# Shaping a nanobody against CutA

The target is the divalent-cation tolerance protein CutA from Gammaproteobacteria.

Target sequence: MSNDSPYLIVFSTCPDERVAEHVAETLIDRRQAACVNIIPKIRSIYHWKGNIERDWEVLLLIKTHKAQFQALEDTIVELHPYELPEIVAVSLETGLADYLRWIDSTLEPEE

Starting nanobody, numbered sequentially along the chain: EVQLVESGGGVVQPGGSLRLSCVASRIIDSDDNRAWYRQTPGNQRDWLATIYSDGITLYADSVKGRFTVSRDNAKNTVYLQMNSLRPEDTALYYCRDRRNRYWGQGTLVTVSS

All structures and outcomes here are computed predictions about the interface, not measurements.

## CDR2 and CDR3

Q: Does the binder gain or lose affinity with the swaps I56→D and R96→K?

A: It is predicted to lose affinity. In the starting design, our template, I56 rests against target R18, and R96 forms salt bridges with target E53 and D55. The variant cannot be placed reliably, so its contacts offer no explanation.

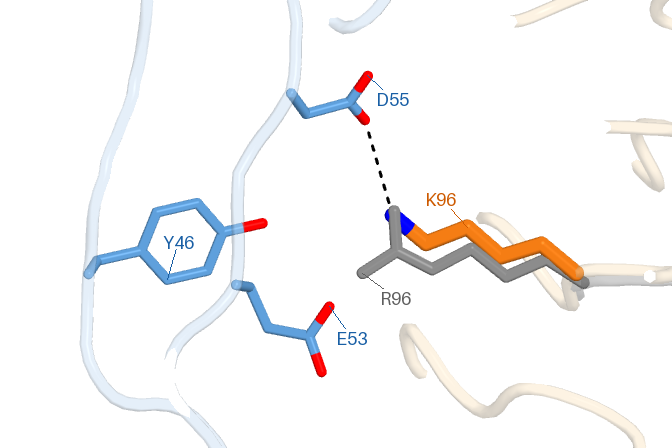
R96→K beside target Y46, E53 and D55, with the old side chain gray, the new one orange and target residues blue. In every panel, a dashed line is a polar contact in that particular model; the text follows the consensus of the predictions, so the two can differ.

Q: Is the R98→Y, R99→K variant likely to gain or lose affinity?

A: A gain is predicted, making this the template. Y98 trades a salt bridge with target D16 for a hydrogen bond and extends its packing from target P15 to D16 and P81. Aromatic rings often suit prolines, which may help here. K99 keeps the backbone hydrogen bond to target E83.

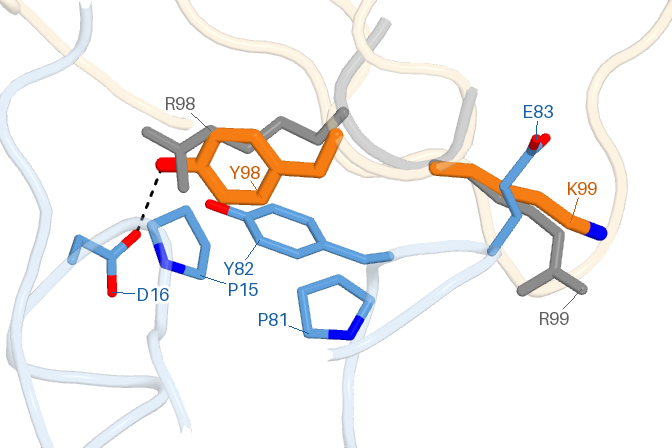
R98→Y and R99→K beside target P15, D16, P81 and E83.

Q: Are Y52→H and L58→N worth making?

A: Probably: predicted binding improves, and both carry forward. H52 lets go of target D16 but stays against R18, and position 58 shifts from D16 to R18. Binder W47 and T50 pick up D16, perhaps compensating.

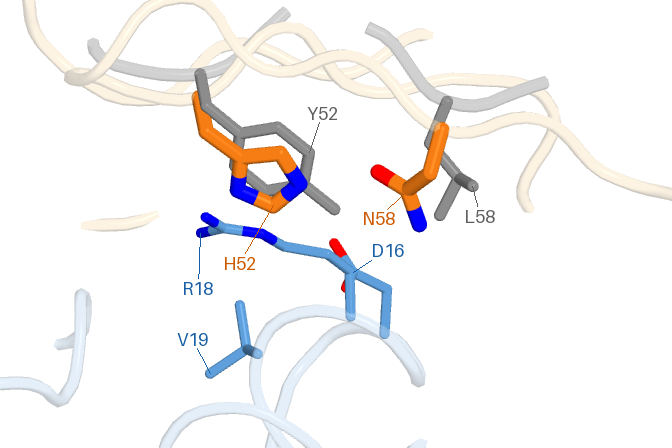
Y52→H and L58→N beside target D16, R18 and V19.

Q: Would binding be better or worse after H52→Y and Y102→S?

A: Better, by prediction, and this becomes the template. The restored tyrosine regains its hydrogen bond and packing with target D16, while position 102 gives up only a glancing contact with target K49. Binder R101 adds a salt bridge to target D55, and K99 a backbone bond to target P81.

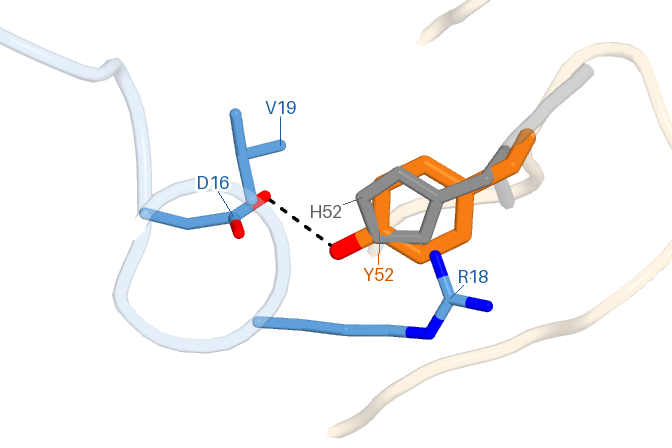
H52→Y beside target D16, R18 and V19.

Q: Gain, loss or no change from D54→S and R96→A?

A: A large predicted loss, with no dependable placement. Binder D54 only grazes target R18, whereas R96 bonds to target Y46 and D55. Alanine can do neither, making it the likelier cause.

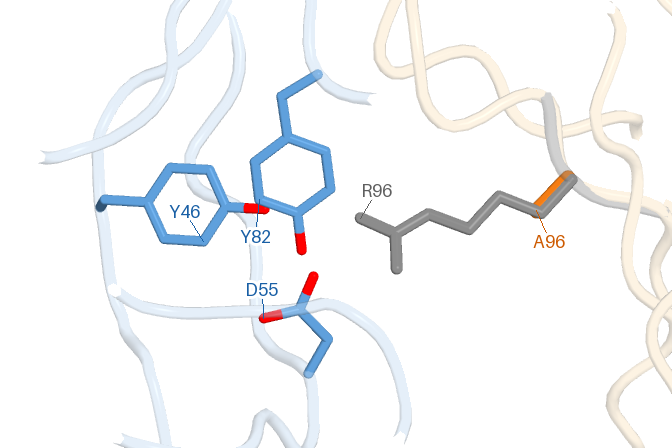
R96→A, overlaid on the template's pose, beside target Y46, D55 and Y82.

Q: Does the Y52→R, N100→S variant gain or lose affinity against the template?

A: It loses heavily in the model. R52 leaves target D16 and R18, possibly repelled by the latter's positive charge, and binder R101 loses its bridge to target D55. S100 keeps the backbone hydrogen bond to target W48 and adds one to K49.

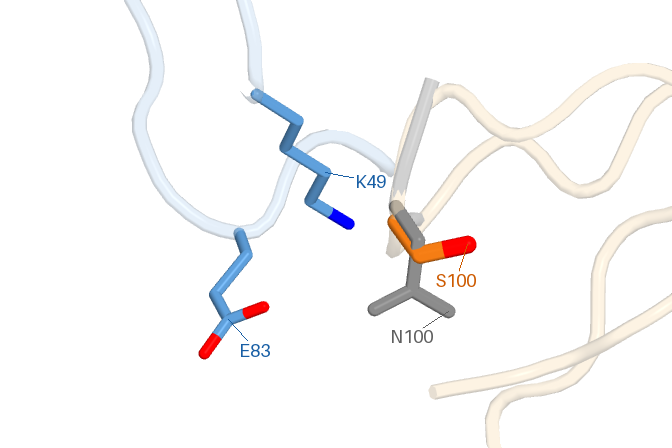
N100→S beside target K49 and E83.

## Around target R18 and the prolines

Q: Are I56→E and Y98→M likely to raise or lower affinity?

A: Lower it, the prediction says. E56 hardly reaches target R18 despite their opposite charges. M98 only brushes target P15 and P81 and drops the hydrogen bond to D16, suggesting that a flexible chain replaces the ring poorly.

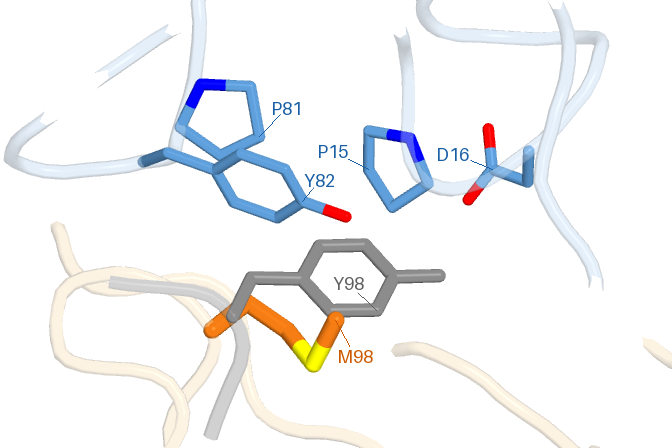
Y98→M beside target P15, D16, P81 and Y82.

Q: Is it worth trying I56→T with R96→Y?

A: Probably not; binding is predicted to fall sharply. T56 exchanges packing on target R18 for a hydrogen bond. Uncharged Y96 loses the salt bridge to target D55 and the bond to Y46, which may outweigh that exchange.

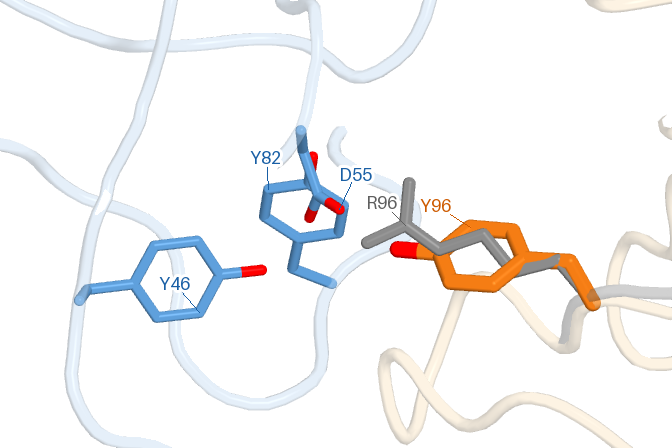
R96→Y beside target Y46, D55 and Y82.

Q: Would the nanobody bind better or worse with I56→D and Y98→L?

A: Worse in the model, although D56 forms a salt bridge with target R18. L98 still lies against target P15 and P81 but has no hydroxyl for D16. Binder R101 also loses its bridges to target D55 and E57.

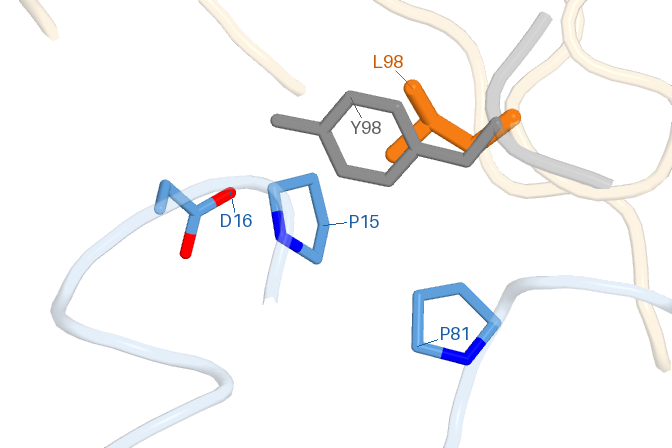
Y98→L beside target P15, D16 and P81.

## CDR1 and the CDR3 loop

Q: Gain, loss or no change from D32→S and N100→L?

A: A large computed loss, which the contacts explain poorly. Position 32 has no stable target contact either way, and L100 retains the backbone bond to target W48 while adding K49. Elsewhere, binder N58 slips off target R18.

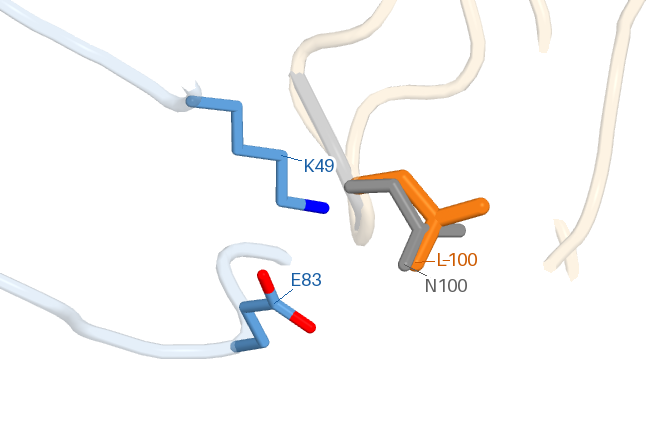
N100→L beside target K49 and E83.

Q: Does affinity rise or fall with R96→Y and R101→W?

A: Predicted affinity falls steeply, and no reliable pose emerges. In the template, both arginines bond to target Y46 and D55, and R101 also bridges to target E57 and packs among Y46, W48 and Y82. Bulky neutral rings cannot supply that charge pairing, a plausible cause.

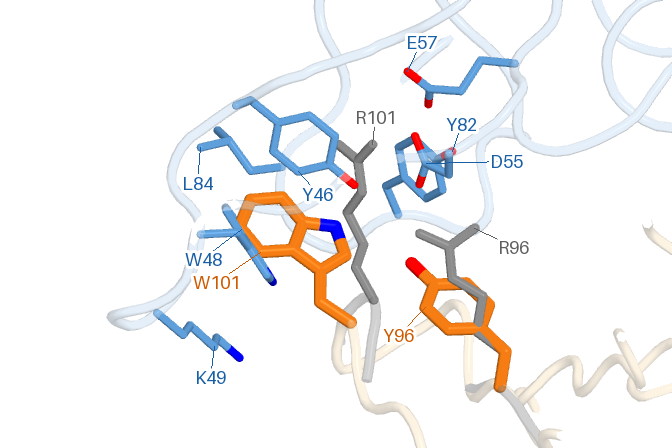
R96→Y and R101→W, overlaid on the template's pose, beside target Y46, W48, D55, E57 and Y82.

Q: Is the D54→S, Y98→Q variant likely to gain or lose?

A: It is expected to lose much affinity. Position 54 has little contact to give up. Q98 keeps the hydrogen bond to target D16 and contact with P15, but no longer packs against D16 or P81, so the bond alone seems insufficient.

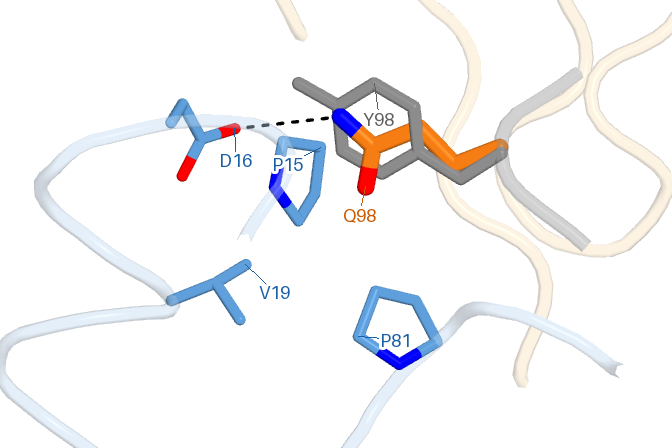
Y98→Q beside target P15, D16, V19 and P81.

Q: Would D29→F with Y98→L pay off?

A: Probably not; weaker binding is predicted. Position 29 makes no lasting target contact. As in the earlier leucine variant, L98 loses target D16 and binder R101 loses its salt bridges, which points toward the shared swap.

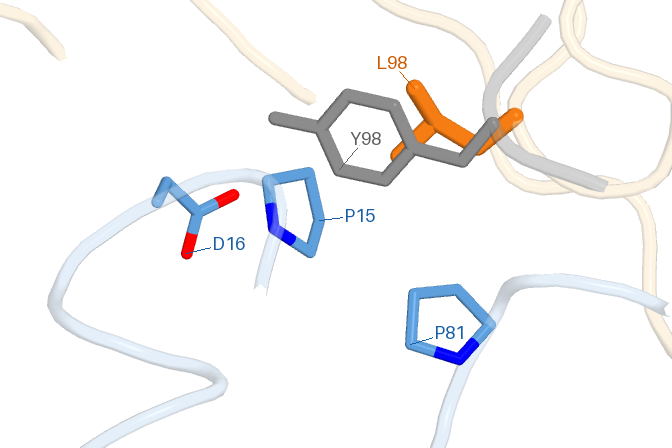
Y98→L beside target P15, D16 and P81.

Q: Better or worse after N33→S and Y98→Q?

A: Far worse, by prediction. Position 33 skims target P81 either way, and this time Q98 only grazes the prolines. Binder K99 loses its backbone bond to P81 and R101 releases target Y46, suggesting that the ring helps seat the whole loop.

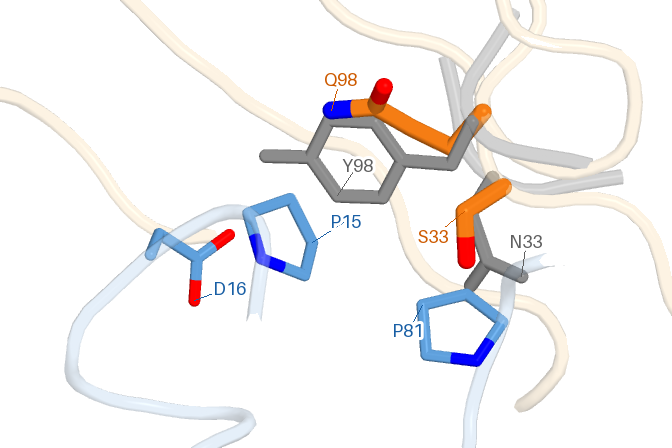
Y98→Q and N33→S beside target P15, D16 and P81.

Q: Gain, loss or no change from Y98→H and N100→R?

A: A large modelled loss. The smaller ring of H98 keeps target P15 and P81 but misses D16, and binder K99 again loses P81. R100 bonds through backbone to target W48 and K49, with no salt bridge to show for its charge.

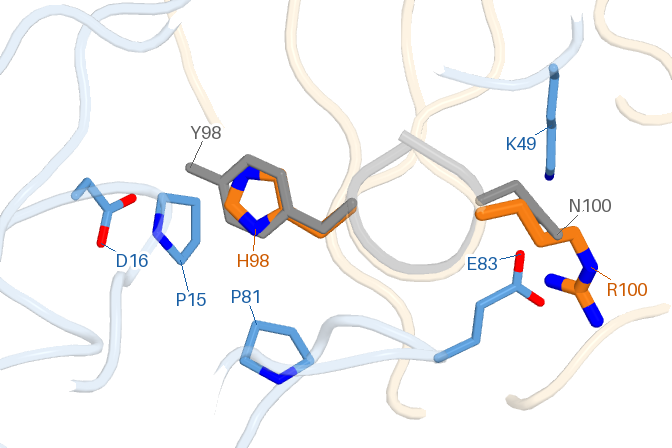
Y98→H and N100→R beside target P15, D16, K49, P81 and E83.

Q: Does the binder gain or lose affinity with N58→F and Y98→R?

A: It is predicted to lose a great deal. In the template, N58 leans on target R18 and Y98 covers the target prolines. The variant has no trustworthy pose, so contacts cannot apportion the loss.

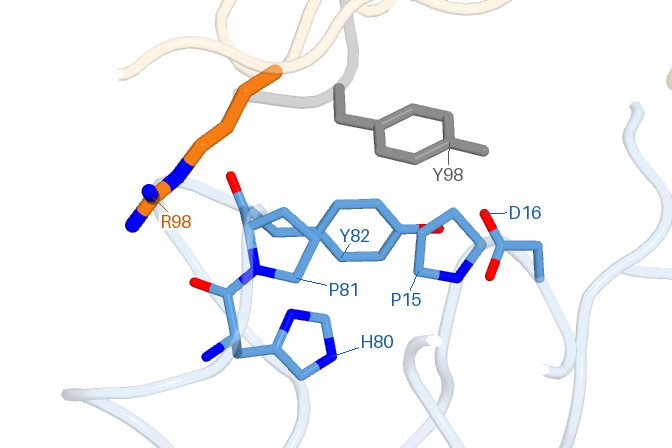
Y98→R, overlaid on the template's pose, beside target P15, D16, P81 and Y82.

## The target's strands and the CDR2 edge

Q: Are N100→E and R101→N likely to strengthen or weaken binding?

A: They are predicted to weaken it greatly. E100 gains a salt bridge to target K49 but sits near the like charge of target E83. The short, neutral N101 still bonds to target Y46, yet loses the bridges to D55 and E57 and the packing against Y46 and Y82.

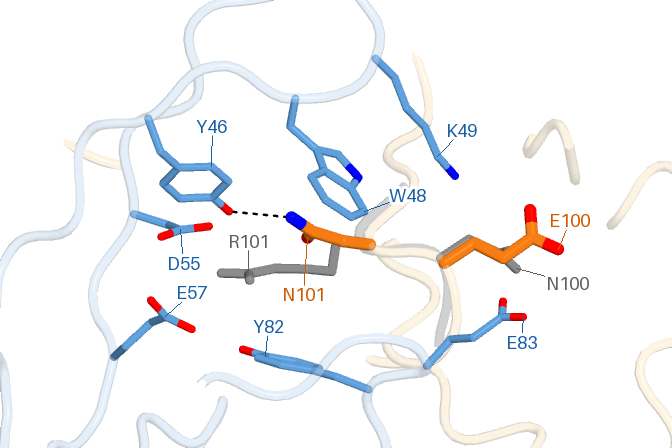
N100→E and R101→N beside target Y46, K49, D55, E57 and E83.

Q: Are Y52→Q and I56→M worthwhile?

A: Probably not; predicted binding drops sharply. Neither flexible replacement holds the target, where Y52 engaged target D16 and both original residues packed against R18. Binder R96, R101 and W103 lose polar contacts too, so CDR2 may help position the rest.

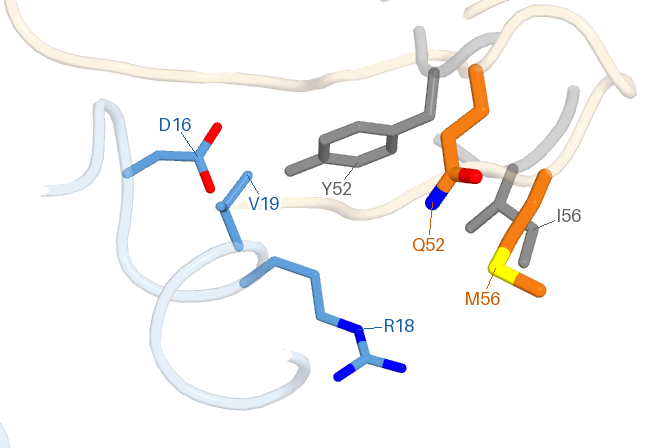
Y52→Q and I56→M beside target D16, R18 and V19.

Q: Would binding be better or worse after T50→S and R96→K?

A: Neither; it is predicted to be similar, and the template stays. S50 turns a faint contact with target D16 into a hydrogen bond. K96 loses target Y46 but keeps the bridge to D55, so positive charge may be the main need here. Lysine fared worse alongside I56→D, though on a different template.

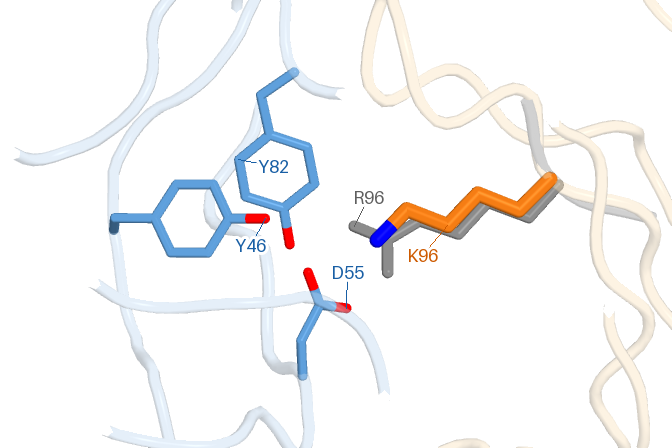
R96→K beside target Y46, D55 and Y82.

## The whole interface

The best design carries L58→N, R98→Y, R99→K and Y102→S. Its interface is confidently modelled, and it is predicted to bind far better than the start.

Final sequence: EVQLVESGGGVVQPGGSLRLSCVASRIIDSDDNRAWYRQTPGNQRDWLATIYSDGITNYADSVKGRFTVSRDNAKNTVYLQMNSLRPEDTALYYCRDYKNRSWGQGTLVTVSS

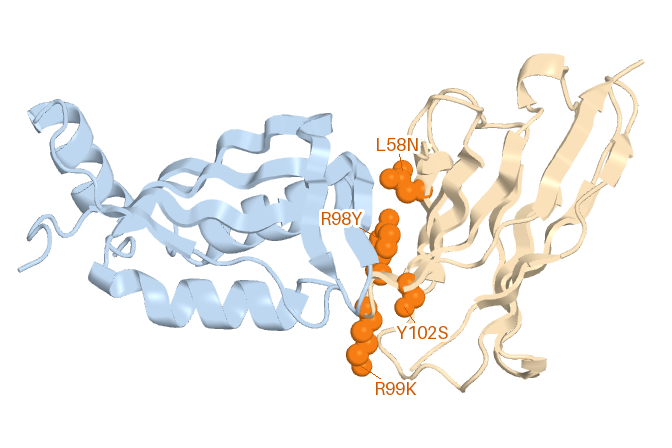
The final complex, with the target pale blue, the binder pale orange and side chains that differ from the start as orange spheres.

Because swaps came in pairs, individual preferences are inferences. In CDR3, the predictions favor tyrosine at 98, combining packing on target P15 and P81 with a hydrogen bond to D16. They favor a positive charge at 96 for target D55, and arginine at 101 to lie among target Y46, W48 and Y82 while reaching D55 and E57. Binder K99 and N100 contribute backbone bonds, and every variant replacing N100 fares far worse.

In CDR2, they favor tyrosine at 52 against target D16 and R18, though histidine appears tolerable, with binder I56 and N58 packed against R18. Framework Q44 and W103 add hydrogen bonds to target R43 and E53, respectively.

The predictions argue against neutral residues at 96 or 101, replacing Y98, flexible chains at 52, and acids at 56, even where a new salt bridge forms.